Variants of a minibinder against dynein light chain Tctex-type 1

The target is dynein light chain Tctex-type 1 from birds (Neognathae): MEDFHPHNDEMIFNADEAHNIVKECIESVLGKADYNHNKVNQWTAAIVEQSLTHLVKLGKTYKYIVTCAVMQRSGAGLHTASSCFWDTTTDGTCTVRWENRTMNCIVNVFAVAIIL

The starting design is an 83-residue minibinder: MSEKELKEYTELGKQAQIESMNEILAKDGSRVKDIELELEEMKDKNGEPWMYKATMVDIIFEEGQSADIDMNVKIFDNKLPHN

Modelled complex:
């Protein structure tokens, strides 16, 4: 994403950019882990913190709400899914669903434009 | 950000998480009804209170025959940049 963002401080939420940031954070924290009840608090905290850090570094004037849940899986199967919402106003949202063999991770990002 | 706005946006994030989790959990007959969050105010680089962390302190399931889903769900850190 280059050369196509607005010039002045117009804020447009880029859900694809947010999705990639969050996906990388999840992979960084969970990528080779198996579900562990004693670690899930550390994992969700790390994912939210890293996601927020990278989102804030984009330099856009947004308030970000990031939630992360990690759930133990009861069955076999691996897949990744995501859904993104593009608002016609400056606000936006992104949901990233990630899973491996032993757990599901769901991160929601809500971006709310700062009103001066 | 006003206190009313903060609560509103925190509730929005909570409900989206509940919906997302329930799409997965419904296959096993379990459903999350509510999540209790505790907010902590944090300060920005200028020392102003502007970032908020939400920690899950309780999760409430609807009655389900389900399922041996032992679900450890934690929703951590709801940070809100403030201008």

The site spans a sheet and a neighbouring helix of the target. The sheet mixes hydrophobic side chains, including Ile65, Met71, Ile106 and Phe110, with polar ones such as Thr67 and Asn108, while the helix presents Thr44, Val48, Glu49 and Leu52. The starting design lays its first helix across the sheet. All structures and binding outcomes here come from computation, not experiment. Each mutant is made from, and compared with, the best design so far, called the reference.

Glu23Ala, in the binder's first helix, is predicted to diminish binding. The glutamate forms a salt bridge with target Arg97, which alanine has neither the charge nor the reach to make. That loss is a plausible cause, although the mutant cannot be placed reliably on the target. The starting design remains the reference.

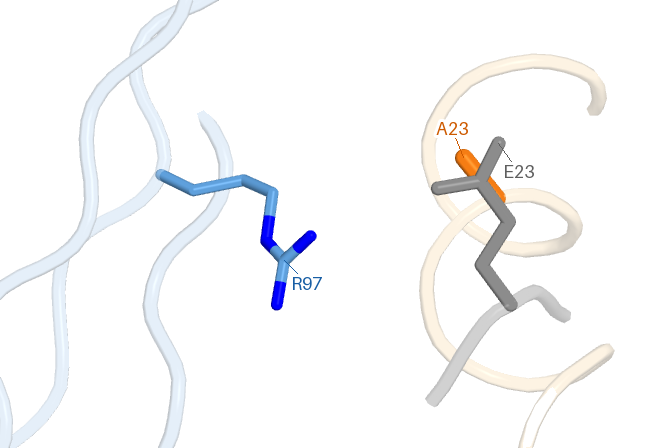
Glu23Ala beside target Arg97, with the old side chain in gray, the new one in orange and the target residue in blue. Here and below, any dashes link polar atoms that lie close in one sampled model; the text goes by what most predictions agree on, which may be fewer bonds.

Leu25Tyr, in the same helix, brings a predicted loss and is set aside. Leucine rests against target Met71, a pairing of two nonpolar side chains. The mutant's docking is uncertain, so we can only infer that a larger, rigid ring with a hydroxyl suits that spot less well.

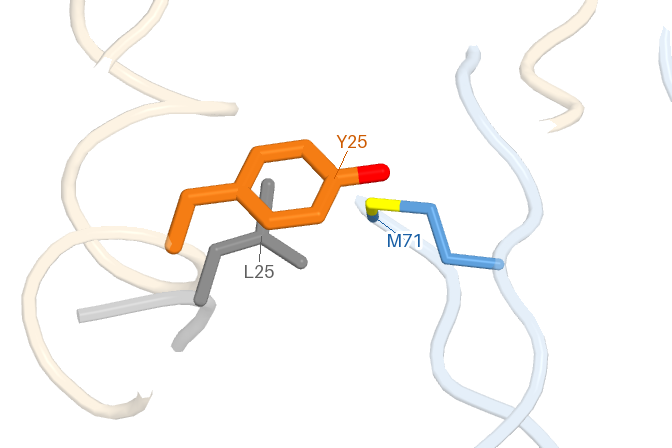
Leu25Tyr and target Met71.

With Tyr9Gly and Met21Glu together, the binder is predicted to bind more weakly, and neither is kept. In the reference, these first-helix residues cover hydrophobic parts of the target: Tyr9 lies on Ile65 and Val112, and Met21 on Ala69, Met71 and Ile106. Glycine removes a ring and tends to loosen a helix, while glutamate brings charge to a nonpolar patch. Either could be responsible, and there is no trustworthy model of the complex to consult.

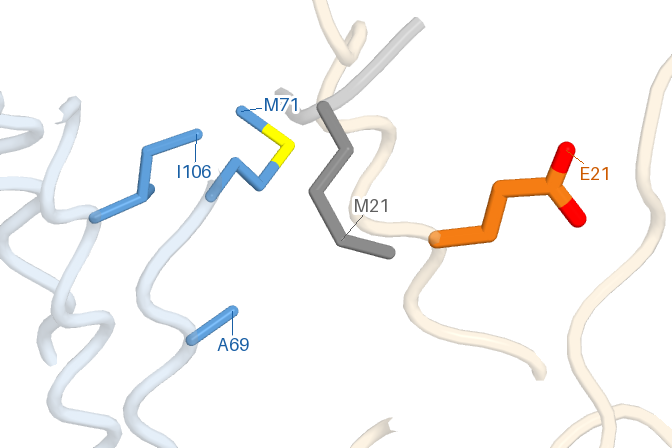
Met21Glu with target Ala69, Met71 and Ile106, the mutant superimposed on the earlier design's pose.

Combining Met1His with Gln17Glu gives a predicted gain. At the binder's N terminus, histidine gives up methionine's contact with target Lys63, which binder Tyr9 now meets. In the first helix, Glu17 keeps glutamine's hydrogen bond to target Thr67, adds one to Asn108, and bonds to the backbone of Ala69 in place of that of Ile106. Its packing also extends to target Cys68 and Ile106. A carboxylate seems well suited to this cluster of donors, though the two replacements are not tested apart. Both enter the reference.

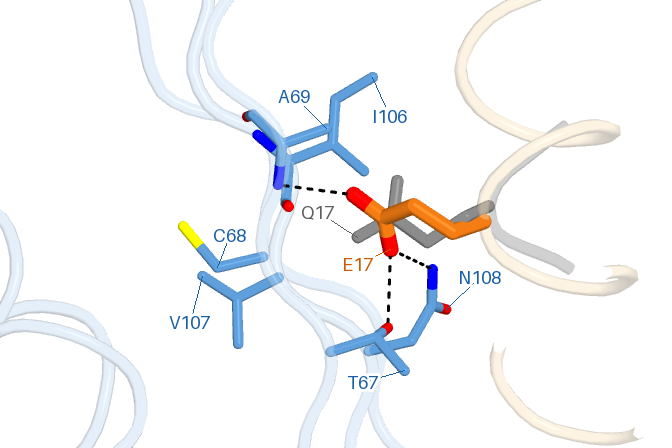
Gln17Glu among target Thr67, Cys68, Ala69, Ile106 and Asn108.

Lys74Ala, in the binder's third strand, is predicted to boost binding greatly. Alanine still touches target Val48, and its backbone now hydrogen-bonds to that of target Val66. Along the same strand, binder Asp70 gains hydrogen bonds to target Asn41 and Thr44. Removing the long lysine probably lets the strand settle against the edge of the target's sheet, which would explain how a smaller residue yields more contact. This mutant becomes the reference.

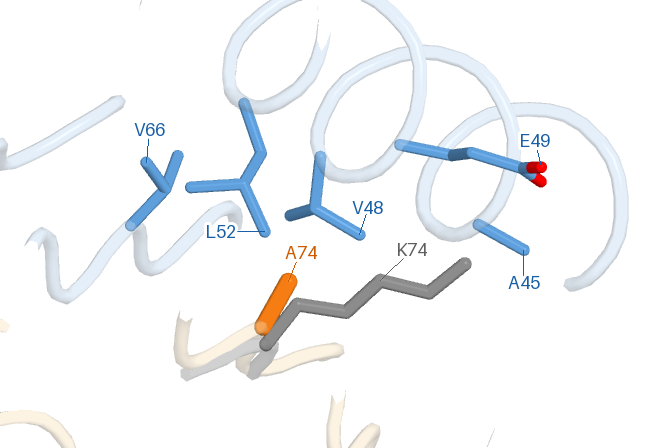
Lys74Ala with target Ala45, Val48, Glu49, Leu52 and Val66.

Next door, Ile75Tyr is predicted to be harmful, so isoleucine stays. Either side chain lies against target Ile65. Elsewhere, binder Leu12 picks up contact with target Phe110, while binder Asp70 stops packing against target Thr44. The ring may shift the strand a little, but the contacts offer no firm explanation.

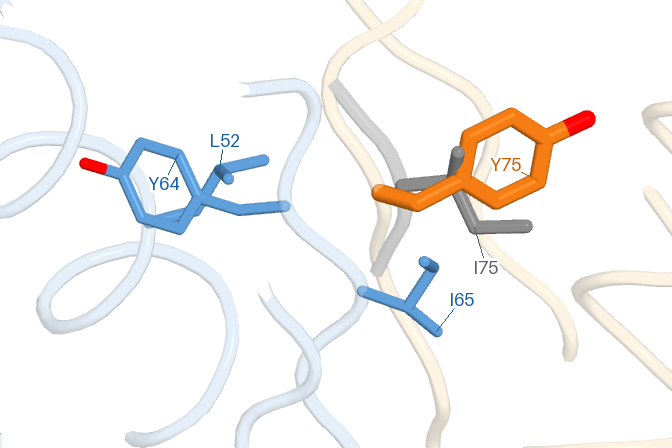
Ile75Tyr near target Leu52, Tyr64 and Ile65.

Glu17Arg produces a large predicted loss and is dropped. The binder's glutamate accepts hydrogen bonds from target Thr67, Asn108 and the Ala69 backbone. Arginine is longer, oppositely charged and a donor, so it presumably cannot take over that role. No dependable bound arrangement emerges for this mutant.

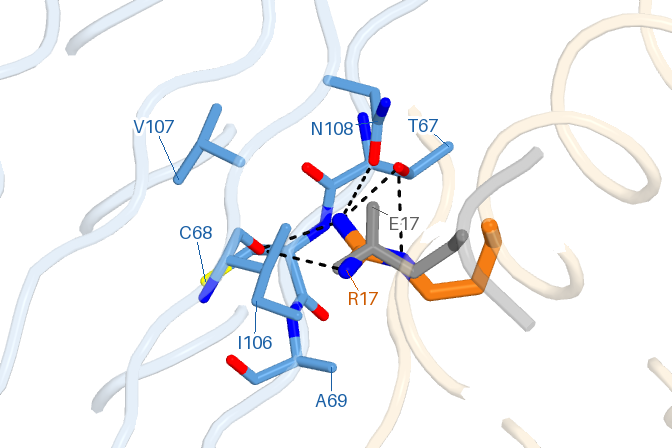
Glu17Arg with target Thr67, Ala69, Ile106 and Asn108.

The mutant carrying His1Glu and Glu17Tyr is predicted to bind far more weakly, leaving the reference unchanged. Binder His1 only grazes target Lys63, whereas Glu17 is tied into the polar cluster on the sheet. Putting a bulky ring in place of that carboxylate is the likelier cause, but the replacements come as a pair and the mutant's position on the target is unresolved.

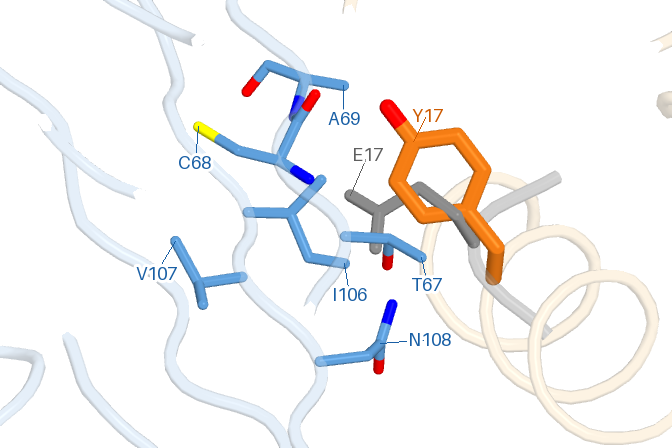
Glu17Tyr with target Thr67, Ala69, Ile106 and Asn108.

With Asn78Gly, in the loop after the binder's third strand, the modelled interface improves. Asparagine and glycine alike make only glancing contact with target Tyr62, Lys63 and Ile114, so the contacts do not account for the gain. Glycine may allow an easier backbone turn as the strand ends. It is carried forward.

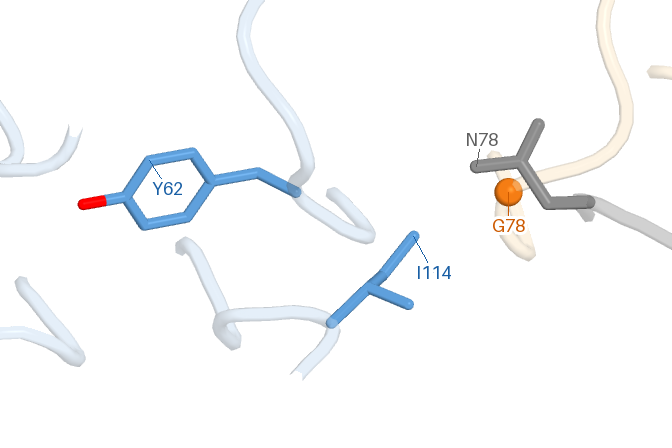
Asn78Gly near target Tyr62 and Ile114.

Tyr9Lys plus Glu23Val is predicted to diminish binding sharply, and the pair is discarded. The tyrosine lies across target Lys63 and Ile65, so lysine would trade a broad ring for a positive charge near another. Valine, like alanine before it, cannot form the salt bridge to target Arg97. Both may contribute, but this is inferred from the reference, since the mutant has no reliable docking.

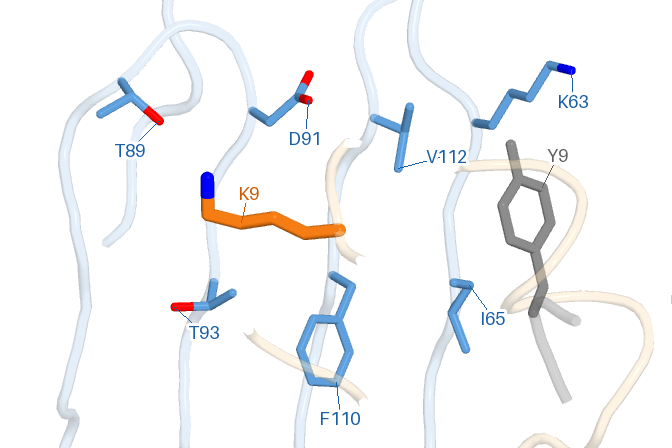
Tyr9Lys, with the mutant overlaid on the earlier design's pose, amid target residues including Lys63, Ile65, Phe110 and Val112.

Pairing Glu17Arg with Gly78Leu is predicted to be very harmful, and the reference stands. The binder loses the carboxylate that bonds to target Thr67 and Asn108, along with a loop glycine that hardly meets the target, and how it would sit is unclear. Arginine already gave a large predicted loss alone, so we learn little about the leucine.

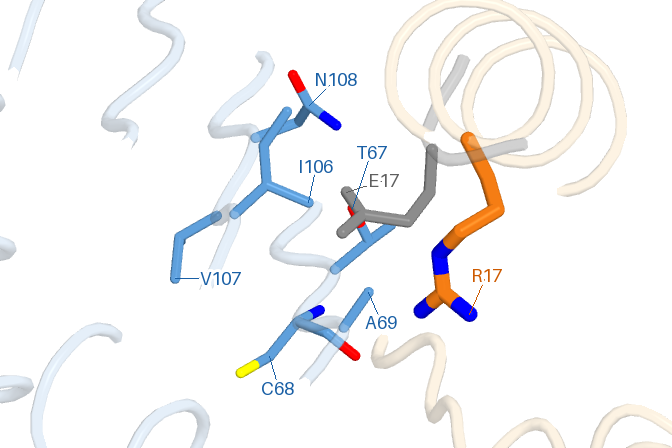
Glu17Arg in the double mutant, with target Thr67, Ala69, Ile106 and Asn108.

The modelled interface deteriorates markedly with Met71Ile in the binder's third strand, so methionine is retained. It only brushes target Thr44, Cys68 and Ala69, and isoleucine actually packs against Ala69. The contacts therefore leave the loss unexplained. Perhaps a side chain that branches close to the backbone is awkward here.

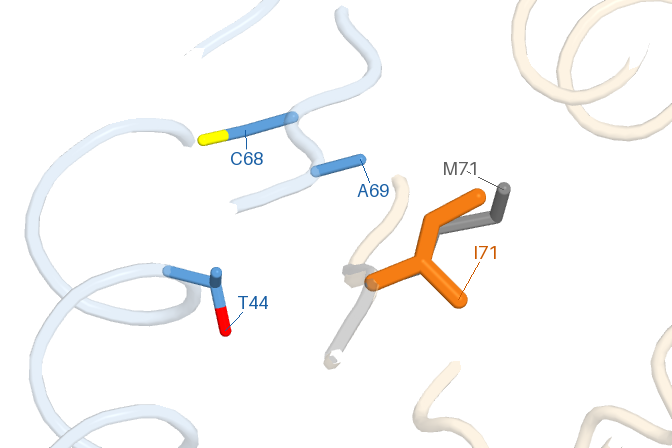
Binder Met71Ile with target Thr44, Cys68 and Ala69.

Met51Tyr in the binder's second strand, together with Asp77Glu in a loop, gives a predicted loss. Tyrosine keeps methionine's contacts with target Glu49 and Leu52, and either acid at position 77 scarcely reaches target Lys63. Binder Trp50 gains contact with target Leu52, but binder Lys53 loses its salt bridge to target Glu49, and binder Asp70 its packing against target Thr44. The fit along the target helix may be disturbed, though neither replacement can be singled out. Neither is kept.

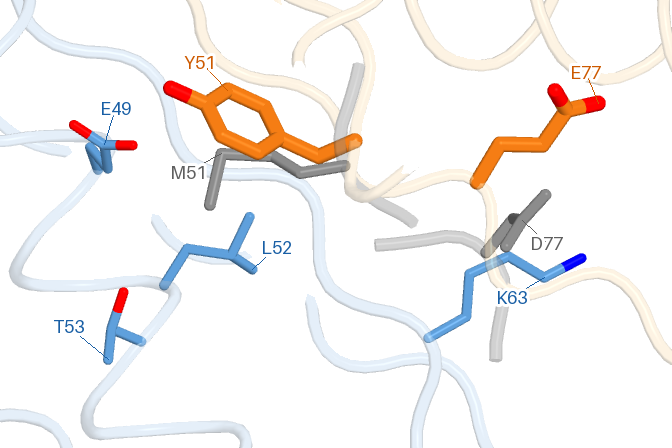
Met51Tyr and Asp77Glu with target Glu49, Leu52, Thr53 and Lys63.

Lys53Thr, also in the second strand, is predicted to be harmless, with no clear gain, so the reference keeps lysine. The short threonine gives up the salt bridge and most of the contact with target Glu49, and binder Asn72 loses a hydrogen bond to target Thr44. The ion pair apparently adds little, as is common when water competes for the charges. Its loss alone is thus unlikely to explain the previous mutant.

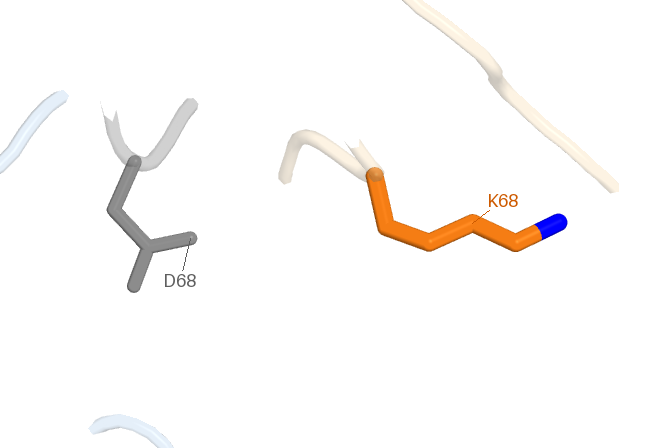
Lys53Thr beside target Ala45, Val48 and Glu49.

Asp68Lys, in the loop leading into the binder's third strand, is predicted to diminish binding greatly and is not adopted. Aspartate nestles against target Tyr35 and His37, hydrogen-bonding to both, and pairs its backbone with that of target Gln72. Lysine holds no lasting contact. Some new packing appears elsewhere, but binder Glu17 loses its hold on target Cys68 and Ala69. This suggests that the aspartate helps position the whole binder.

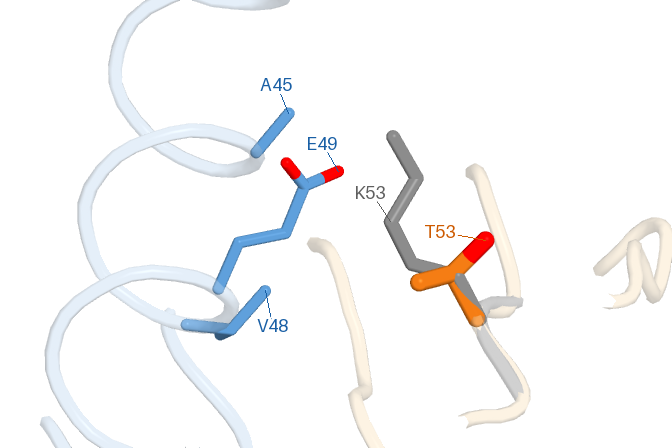
Asp68Lys, with the old binder superimposed on the new pose and no target residue near enough to draw.

A mutant with Leu25Phe and Asp68Gln is predicted to bind much more weakly and is set aside. Phenylalanine preserves leucine's contact with target Met71, but glutamine fails to engage target Tyr35, His37 or Gln72, and binder Glu17 again slips from target Cys68 and Ala69. The resemblance to Asp68Lys points to position 68, where even a neutral amide seems a poor substitute for the short acid. A contribution from phenylalanine cannot be excluded.

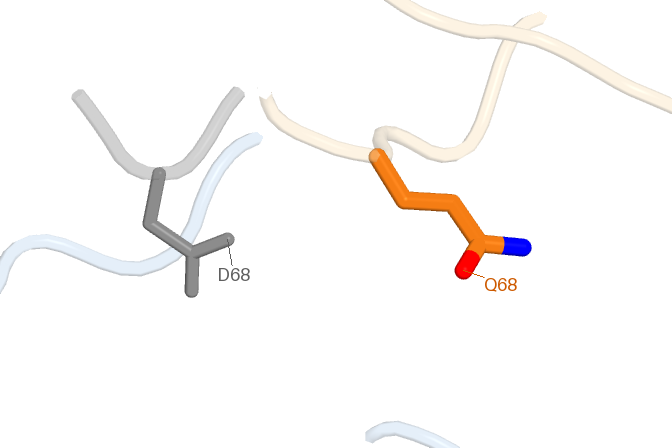
Asp68Gln, with the old binder overlaid on the new pose and no target residue within drawing range.

Glu17Leu brings a large predicted loss, and glutamate stays. Leucine still touches target Thr67 and Ala69, but its side chain cannot hydrogen-bond. Farther away, binder Asp70 loses its bond to target Thr44. Taken with the glutamine, arginine and tyrosine variants, this suggests that filling the space at position 17 is not enough and that the site prefers a strong acceptor.

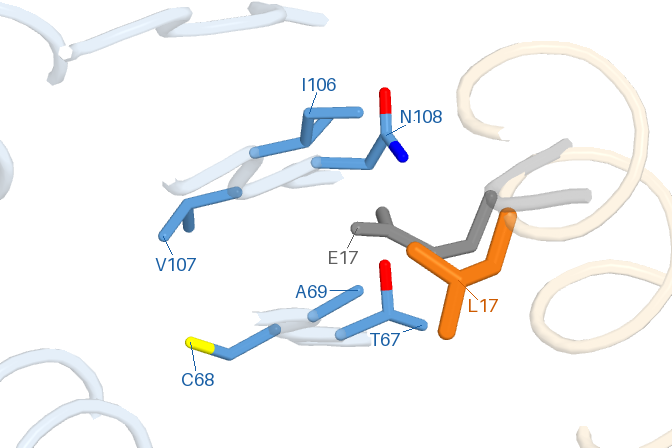
Glu17Leu among target Thr67, Cys68, Ala69, Ile106 and Asn108.

When Ala74Tyr and Ile75Trp are made together in the third strand, the modelled interface deteriorates severely. Alanine fits against target Val48 and Leu52 and pairs with the Val66 backbone, while isoleucine covers target Ile65. The aromatic residues lose all of this and merely skim the target strand around Thr67, and binder Glu17 loses packing too. Their bulk probably pushes the strands apart, consistent with the earlier single replacements at both positions. The reference is unchanged.

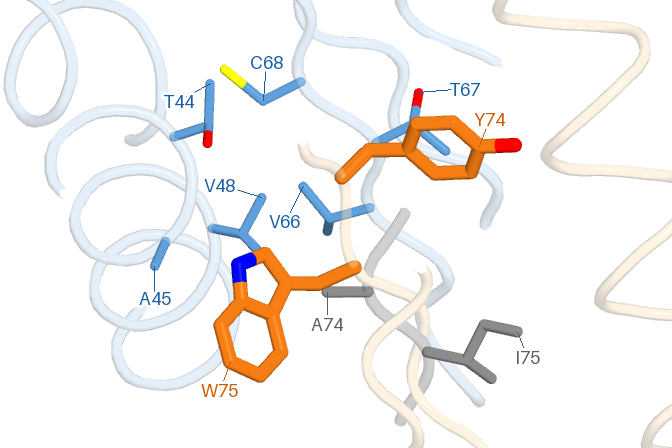
Ala74Tyr and Ile75Trp with target Thr44, Val48, Val66 and Thr67, the old binder superimposed on the new pose.

Val73Met, in the same strand, gives a mutant predicted to bind more tightly. Valine contacts target Thr67, and the longer methionine reaches Ile65 as well. Binder Met71 also settles onto target Thr67, although binder Asn72 loses its hydrogen bond to target Thr44. Broader coverage of the sheet by a flexible, nonpolar side chain appears to outweigh that loss, and the replacement is kept.

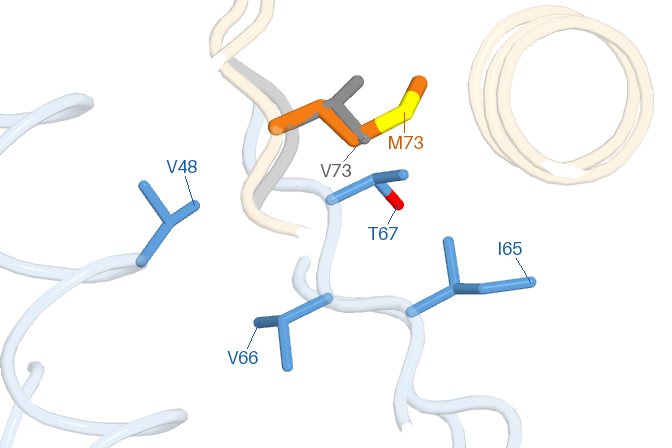
Val73Met with target Val48, Ile65, Val66 and Thr67.

The best design overall carries Met1His, Gln17Glu, Val73Met, Lys74Ala and Asn78Gly. Its interface is modelled with confidence, and it is predicted to bind far more tightly than the starting design.

Its sequence is: HSEKELKEYTELGKQAEIESMNEILAKDGSRVKDIELELEEMKDKNGEPWMYKATMVDIIFEEGQSADIDMNMAIFDGKLPHN

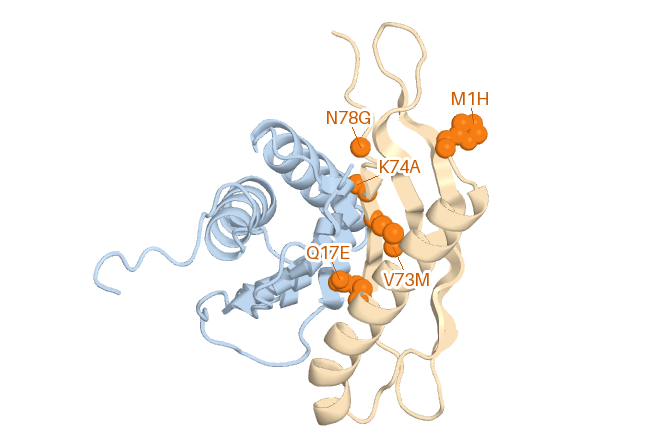
The whole final complex, with the target in pale blue, the binder in pale orange and side chains that differ from the start as orange spheres.

Against this target, the predictions favor a binder that adds a strand to the edge of the sheet and lays a helix over its face. Binder Asp68, Asp70, Asn72, Ala74 and Phe76 pair through their backbones with target Gln72, Val70, Cys68, Val66 and Tyr64, respectively. Along this stretch, the preferred side chains are a small one at 74, methionines at 71 and 73, and isoleucine at 75, with glycine at 78 in the following loop. On the binder's helix, Tyr9, Leu12, Ala16, Met21, Ile24 and Leu25 supply nonpolar cover for target Ile65, Phe110, Ile106 and Met71.

The predictions also favor carboxylates where the target offers grouped hydrogen-bond donors: binder Glu17 at target Thr67 and Asn108, binder Asp68 at target Tyr35 and His37, and binder Asp70 at target Asn41 and Thr44. Among the binder's other charges, Glu23 appears worth keeping, whereas Lys53 seems dispensable. The changes to avoid, by these predictions, are removing the acids at 17 or 68, crowding 74 and 75 with large side chains, placing isoleucine at 71 or tyrosine at 25, and trading the helix's hydrophobic contacts for glycine or charged residues.